A binder for this site had to cover exposed helices where small, greasy patches of alanine, leucine and phenylalanine lay among charged lysines, arginines and glutamates. The chemical problem was to bury the former without stranding the latter. The target was a DNA-binding protein from Acidobacteriota, possibly just one domain of it, and the binder was an antibody Fv, numbered here sequentially along each chain. All structures and outcomes came from computation, and none was confirmed by experiment.

Target sequence: MNPAADWLKQAERDLAAASDSAANGHHEWAAFQAQQCAEKAVKALVQALHGTVLGHAITEILRGLPTSVPVPATLFDNAYELDKVYVMGCYRNEFASGWPADYFTEKTSRELFAHAKQVLEFCRSQIP

Starting design: VH: QVQLQQSGAELVKPGASVKLSCKASGYTFTKYDIYWVKQRPGQGLEWIGEIFTLSGATNFNEKFKSKATLTVDKSSSTAYMQLSSLTSEDSAVYYCTRYGQYLYWGQGTLVTVSA VL: DIQMTQSPASLSVSVGETVTITCRASENINNLLAWYQQKQGKSPQLLVYAASNLADGVPSRFSGSGSGTQYSLKINSLQSEDFGSYYCQHGYSYPYTFGGGTKLEIK

Modelled complex:
């Protein structure tokens, strides 16, 4: 069993689904799927480095990596934007008004997709 | 010494299908995506789509979504593109590319659609 | 789709001159831009990735710059082997579109 490869496969499938969701105008689903891609990608990297993932914040997981992993500063910015999607998802059952779809546009889903792909690509590059 | 070795030139009739191959060597095949590019003579470059080599999941330029099918065979480190319902507009050189930190290009496969 | 507007479309220059080719994206692409050189009858080859990083083996007379929507490839002191076609491409969102190309010819 190769848990890192399994996480990467799931991350890749999430990103492909995000692309499909965005193409069909479902930008809230695209945003969620982009966040899931990035979360799974960092889990794969931690697993490949024989670590244990605690929590869901991609930024915190990246900060916890060994200093031998050269995390670019821009990747933290990407992760920060994706972490916002997770927080919004935690509150969606508590809506005062509107669906999550009202909070995500084509522009925001495109930006989140780009962030997620960069996280995925970085994590794959660091896995032996 | 990353290499992408593409299949040879194809001469095909309108309405037929063709399957192009791209054999990768010199790196771990499932670590990098493969994408495909079209170049008509004297014209620019068009991105067709990409395949995640680990999962087999694909992403397409909408223009090519009904034209091209992308697959991989992980055991032979080979990516494939099938082009269907060929017309003269499909006559082009087709490149495979290893996508990642560095981009490597195959040598290209000329497809000629002729009645 | 993000449109990549590349200029000039063609340029006639002499060996030893300095050339700048520009590429404008219709929206921010966060430096996810590559430059390629294609010589007659050959496949494209990577010159610059991530807007400003020179690919291995590319002479230092090539440089990339820019951010946001505006990017440039600069070639100092042109050599005879530099003539050919140049393309930019973004890697920000699908589809990963190319610029229209710049043909660099001997004057």
């Amino acid at each position: 069993m190769n848990p890192a490869a399994d996480w990467l496969k799931q991350a890749e499938r999430d990103l492909a689904a995000a692309s499909d969701s965005a193409a069909n105008g479902h930008h809230e689903w695209a945003a969620f799927q982009a966040q899931q891609c990035a979360e799974k990608a960092v889990k794969a990297l931690v697993q490949a480095l024989h670590g244990t993932v605690l929590g869901h914040a991609i930024t915190e997981i990246l900060r916890g990596l060994p200093t031998s992993v050269p995390v670019p500063a821009t990747l933290f910015d990407n992760a920060y934007e994706l972490d916002k999607v997770y927080v919004m998802g935690c509150y969606r059952n508590e809506f005062a008004s509107g669906w999550p779809a009202d909070y995500f546009t084509e522009k925001t889903s495109r930006e989140l997709f780009a962030h997620a792909k960069q996280v995925l690509e970085f994590c794959r590059s660091q896995i032996p | 010494q990353v290499q992408l070795q593409q299949s040879g030139a194809e001469l095909v009739k309108p309405g037929a299908s063709v399957k192009l191959s791209c054999k990768a060597s010199g790196y771990t095949f499932t670590k990098y995506d493969i994408y495909w590019v079209k170049q008509r003579p004297g014209q620019g470059l068009e991105w067709i789509g990409e395949i995640f080599t680990l999962s087999g999941a694909t992403n397409f330029n909408e223009k090519f979504k009904s034209k091209a099918t992308l697959t991989v065979d992980k055991s032979s480190s080979t990516a494939y593109m099938q082009l269907s319902s060929l017309t003269s507009e499909d006559s082009a050189v087709y490149y495979c590319t290893r996508y990642g930190q560095y981009l490597y290009w195959g040598q290209g496969t000329l497809v000629t659609v002729s009645a | 789709d993000i449109q990549m507007t590349q200029s000039p479309a063609s340029l006639s220059v002499s060996v030893g001159e300095t050339v700048t080719i520009t590429c404008r994206a219709s929206e921010n692409i966060n430096n996810l831009l590559a430059w390629y050189q294609q010589k007659q009858g050959k496949s494209p080859q990577l010159l610059v990735y991530a807007a400003s990083n020179l690919a291995d083996g590319v002479p230092s007379r090539f440089s990339g710059s820019g951010s946001g929507t505006q990017y440039s490839l600069k070639i100092n002191s042109l050599q005879s082997e530099d003539f050919g076609s140049y393309y930019c491409q973004h890697g920000y969102s699908y589809p990963y579109t190319f610029g229209g190309g710049t043909k660099l010819e001997i004057k």

Trial 1, VH D33W+Y99D, gave a far poorer predicted binder. VH Asp33 in CDR-H1 had formed a salt bridge with target Arg124, despite lying near the target's Glu12 and Glu121, while VH Tyr99 in CDR-H3 had only grazed target Lys117 and Glu121. The variant could not be placed reliably. Losing the bridge, adding a bulky indole or putting an acid near Glu121 could each have been responsible.

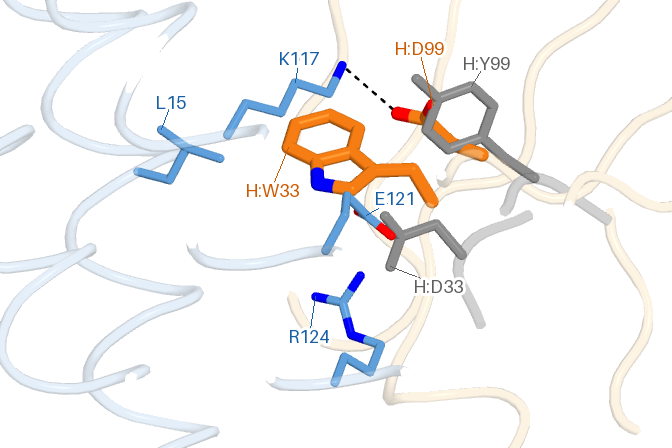
VH D33W+Y99D near target Lys117, Glu121 and Arg124, with old side chains in gray, new ones in orange and target residues in blue. Dashes in these pictures mark polar contacts in a single prediction; the text follows the consensus of the predictions, so the two can differ.

In trial 2, VH L54R + VL Y94F was strongly disfavored by the calculation. VH Leu54 in CDR-H2 had rested against target Leu8 and Lys9. VL Tyr94 in CDR-L3 had covered target Ser19 and Phe113 and hydrogen-bonded to Lys117. No dependable binding mode emerged. Arginine may have been repelled by Lys9, and phenylalanine lacked the hydroxyl for that hydrogen bond, but the two effects could not be separated.

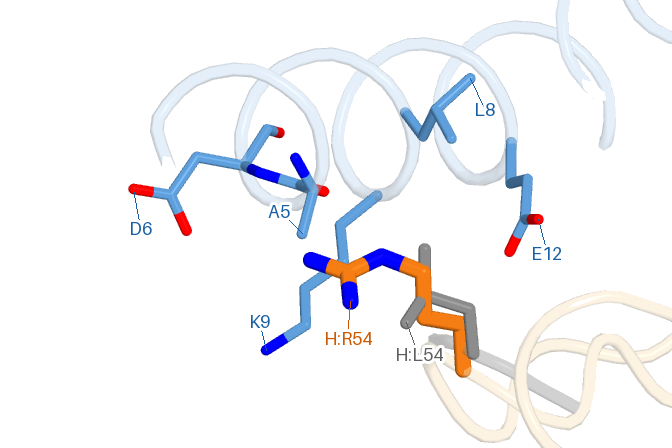
VH L54R, laid onto the earlier design's pose, near target Leu8, Lys9 and Glu12.

Trial 3 introduced VH L103I + VL Y92F and produced a far better predicted binder. VH residue 103 made no lasting contact as either leucine or isoleucine. In CDR-L3, VL Tyr92 had leaned on target Ala114, whereas Phe92 also reached Arg110 and Glu111. A less polar ring plausibly suited the alanine and the hydrocarbon stems of those charged side chains, though an indirect contribution from VH Ile103 remained possible. Both substitutions were carried forward.

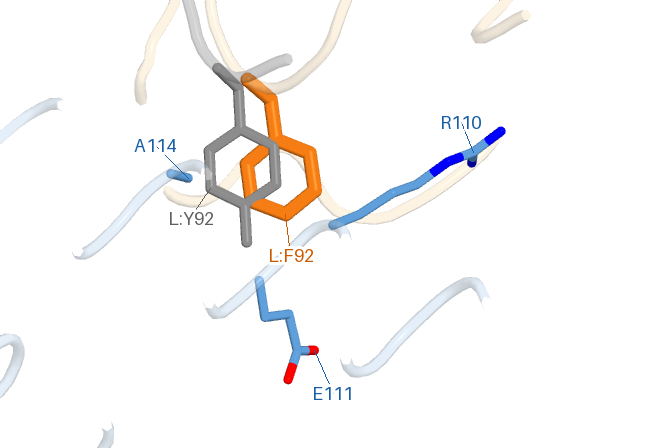
VL Y92F beside target Arg110, Glu111 and Ala114.

With VH D33H+L54P in trial 4, the design became a much poorer predicted binder than the best design so far. The substitutions removed the acid paired with target Arg124 and the leucine lying against target Leu8 and Lys9, and the modelled placement became unreliable. Proline could also have distorted CDR-H2, so neither change could be singled out.

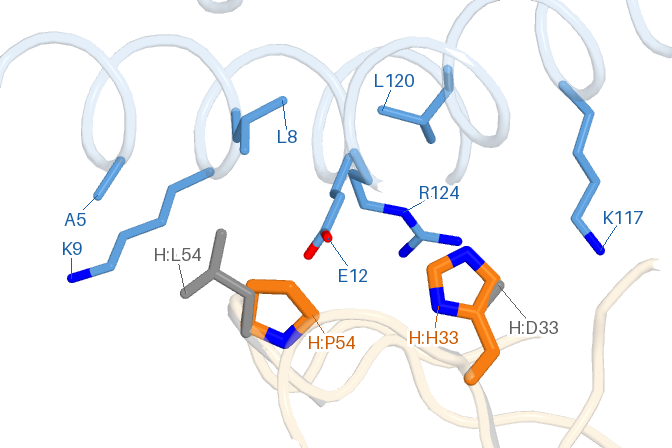
VH D33H+L54P, laid onto the earlier design's pose, near target Leu8, Lys9, Lys117 and Arg124.

Trial 5, VL G91L, left predicted binding about the same. Neither glycine nor leucine at this CDR-L3 position engaged the target consistently. Elsewhere, VH Tyr99 gained contact and a hydrogen bond with target Glu121, without evident benefit. The substitution was not kept.

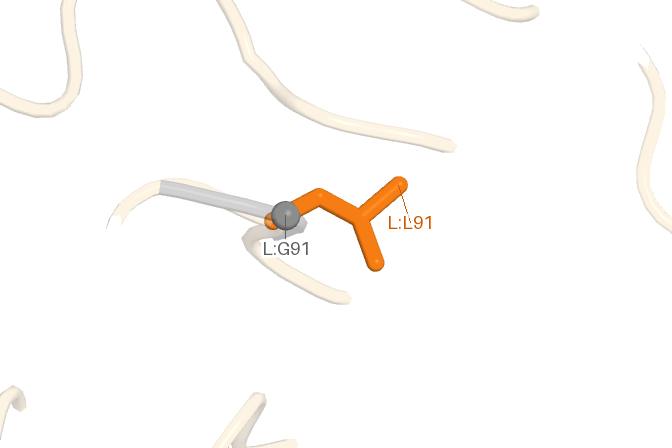
VL G91L, with no target residue close enough to be drawn.

The calculation was similarly indifferent to VL G91Y+F92Y in trial 6. VL Tyr91 stayed clear of the target, and the restored VL Tyr92 held on to target Glu111 and Ala114 but lost Arg110. VH Tyr99 again hydrogen-bonded to target Glu121. Since tyrosine at VL 92 cost nothing apparent in this pairing, the earlier gain could not safely be credited to removing its hydroxyl. The best design so far stood.

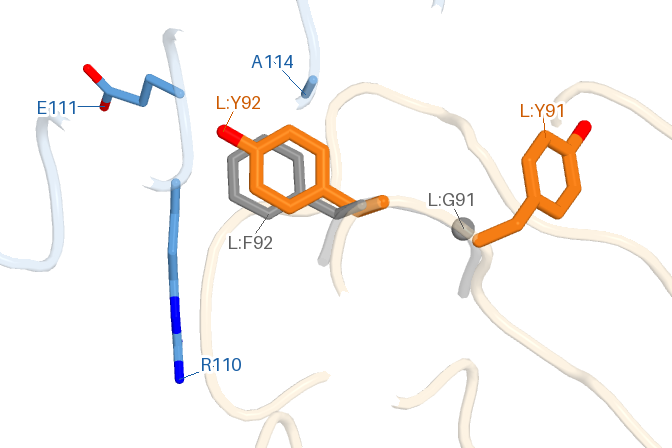
VL G91Y+F92Y, with target Arg110, Glu111 and Ala114.

VH N59D, in trial 7, was disfavored by the calculation. VH Asn59 in CDR-H2 had sat against target Ala16. Aspartate instead hydrogen-bonded to target Ser19 and came close to Asp20, while VH Ser55 picked up target Arg13. Repulsion between the two aspartates probably outweighed the new contacts, and the asparagine stayed.

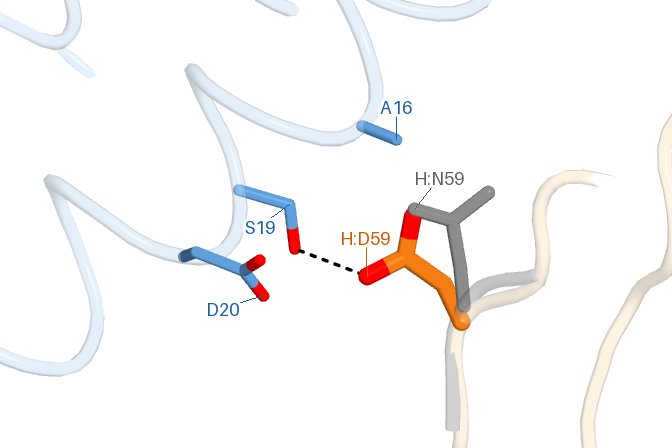
VH N59D near target Ala16, Ser19 and Asp20.

Trial 8 made VH L54F, a far poorer predicted binder. The ring kept leucine's contacts with target Leu8 and Lys9 and added Ala5 and Glu12. VH Lys31 also gained a backbone hydrogen bond to target Arg124, and framework VH Lys74 no longer lay near the like charge of Lys9. These apparent gains did not explain the loss. Perhaps the site fitted leucine's shape too closely to accept a rigid ring.

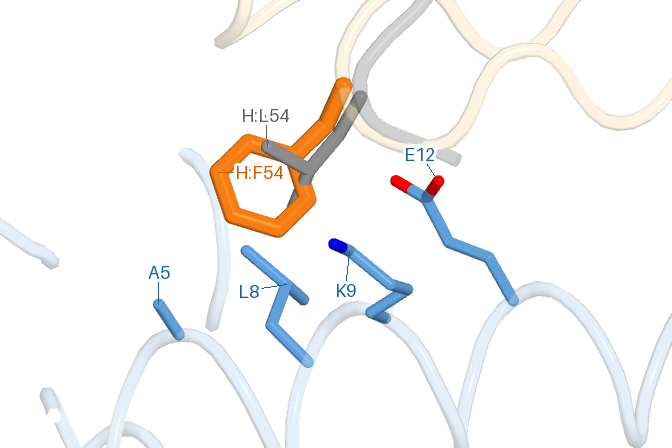
VH L54F against target Ala5, Leu8, Lys9 and Glu12.

In trial 9, VL S93F yielded a better predicted binder. VL Ser93 in CDR-L3 had met only target Arg110, whereas phenylalanine spread across Ser19, Ala22, Arg110 and Phe113. It probably buried a largely nonpolar patch between helices that serine was too small to cover. Around target Lys117, VL Tyr94 gained contact and VH Phe52 lost it. VH Lys31 gained a backbone hydrogen bond to target Arg124, and VH Tyr99 settled against Glu121. This became the best design so far.

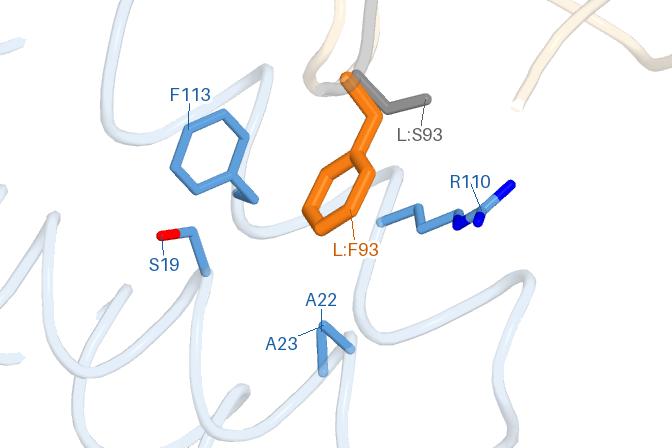
VL S93F among target Ser19, Ala22, Arg110 and Phe113.

Trial 10, VH G56D, was neither favored nor disfavored by the calculation. This CDR-H2 position had no persistent target contact before or after, so the new charge presumably faced solvent. Glycine was retained.

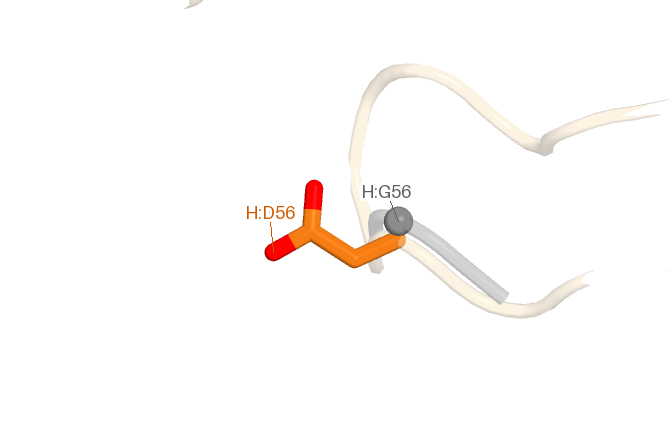
VH G56D, with no target residue near enough to show.

For trial 11, VH Y32F + VL F93P was heavily disfavored by the calculation. VH Tyr32 in CDR-H1 had touched target Ser125, and VL Phe93 had covered the patch around target Phe113. The variant's position on the target was too uncertain to interpret. Proline removed a broad ring contact and may have bent CDR-L3, although the lost VH hydroxyl could also have mattered.

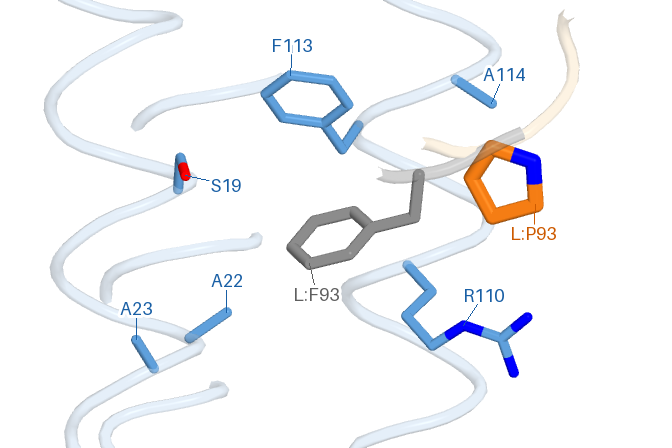
VL F93P near target Ser19, Ala22, Arg110 and Phe113.

Trial 12, VH A57V+Y99G, gave a better predicted binder. VH Ala57 in CDR-H2 had made no regular contact, while valine just brushed target Arg13 and Ala16. Glycine at VH 99 gave up tyrosine's contact with target Glu121. These small contact changes did not account well for the gain, which might have come from extra nonpolar coverage, a more relaxed CDR-H3 or both. The pair joined the best design so far.

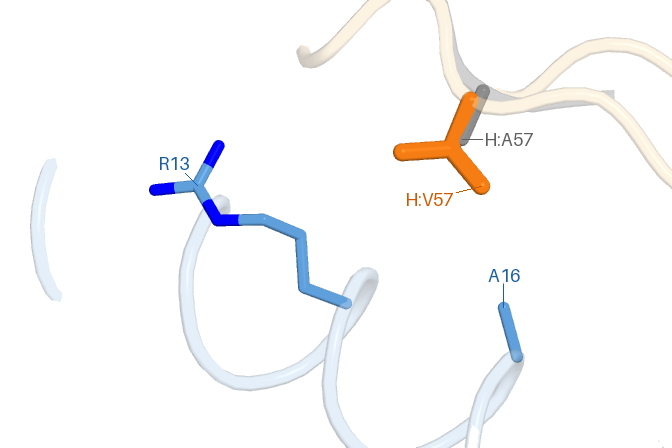
VH A57V next to target Arg13 and Ala16.

VL E27Q+L32T, in trial 13, made no appreciable difference to predicted binding. In CDR-L1, VL Glu27's salt bridge to target Arg110 became a glutamine hydrogen bond, and VL Thr32 only skimmed target Gln118, where leucine had made fuller contact. Both positions appeared tolerant, but the pair was not adopted.

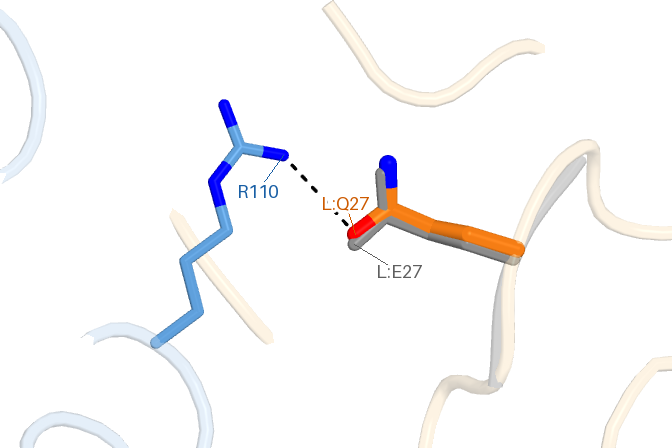
VL E27Q beside target Arg110.

Trial 14, VH T30S, was about as good a predicted binder as the best design so far. Threonine and serine at this CDR-H1 position both made only glancing contact with target Arg124, so the methyl group seemed to matter little. Threonine remained.

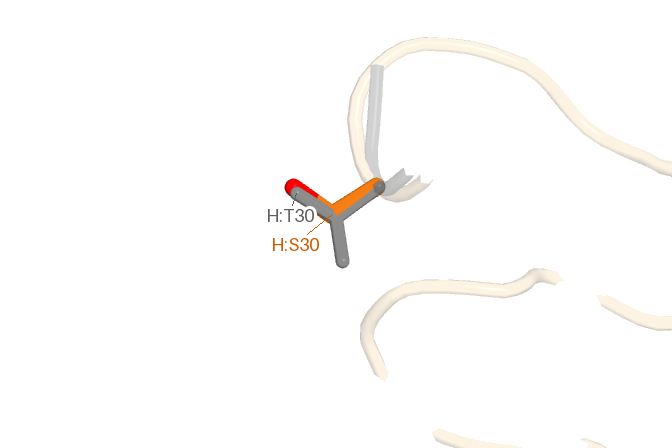
VH T30S, with no target residue within drawing range.

The overall best came from trial 12 and carried VH A57V+Y99G+L103I and VL Y92F+S93F. It was a far better predicted binder than the starting design, with a confidently modelled interface.

Final design: VH: QVQLQQSGAELVKPGASVKLSCKASGYTFTKYDIYWVKQRPGQGLEWIGEIFTLSGVTNFNEKFKSKATLTVDKSSSTAYMQLSSLTSEDSAVYYCTRGGQYIYWGQGTLVTVSA VL: DIQMTQSPASLSVSVGETVTITCRASENINNLLAWYQQKQGKSPQLLVYAASNLADGVPSRFSGSGSGTQYSLKINSLQSEDFGSYYCQHGFFYPYTFGGGTKLEIK

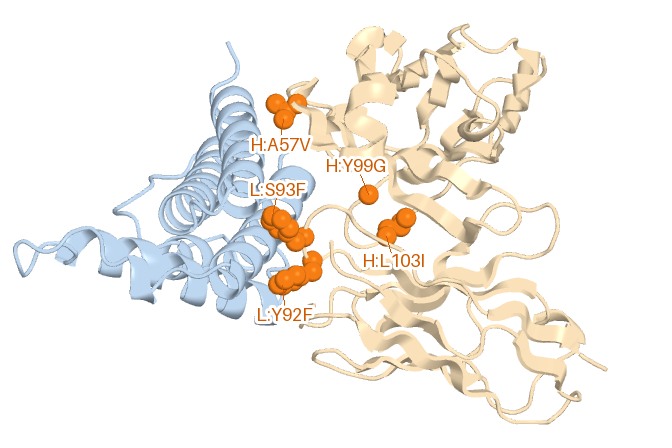
The whole final complex, with the target in pale blue, the binder in pale orange and side chains that differ from the start as orange spheres.

For this target, the predictions favored an aromatic CDR-L3 beside a polar center. VL Phe93, the one gain isolated by a single substitution, covered the patch around target Ala22 and Phe113, flanked by VL Phe92 over Ala114 and VL Tyr94 over Ser19, Phe113 and Lys117. In the final model, target Lys117 paired with the acids VH Asp33 and Glu50 and hydrogen-bonded to VH Tyr35 and VL Tyr96, while Asp33 also bridged to target Arg124. Target Leu8 and Lys9 were best served by leucine at VH 54, with VH Phe52 and Ser55 meeting target Glu12.

The calculation disfavored phenylalanine at VH 54 and an acid at VH 59 near target Asp20. Replacing VH Asp33 or putting proline in the contact loops also looked risky, though these were tried only in combinations. The substitutions at VH 30 and 56 and at VL 27, 32 and 91 offered little predicted gain or loss.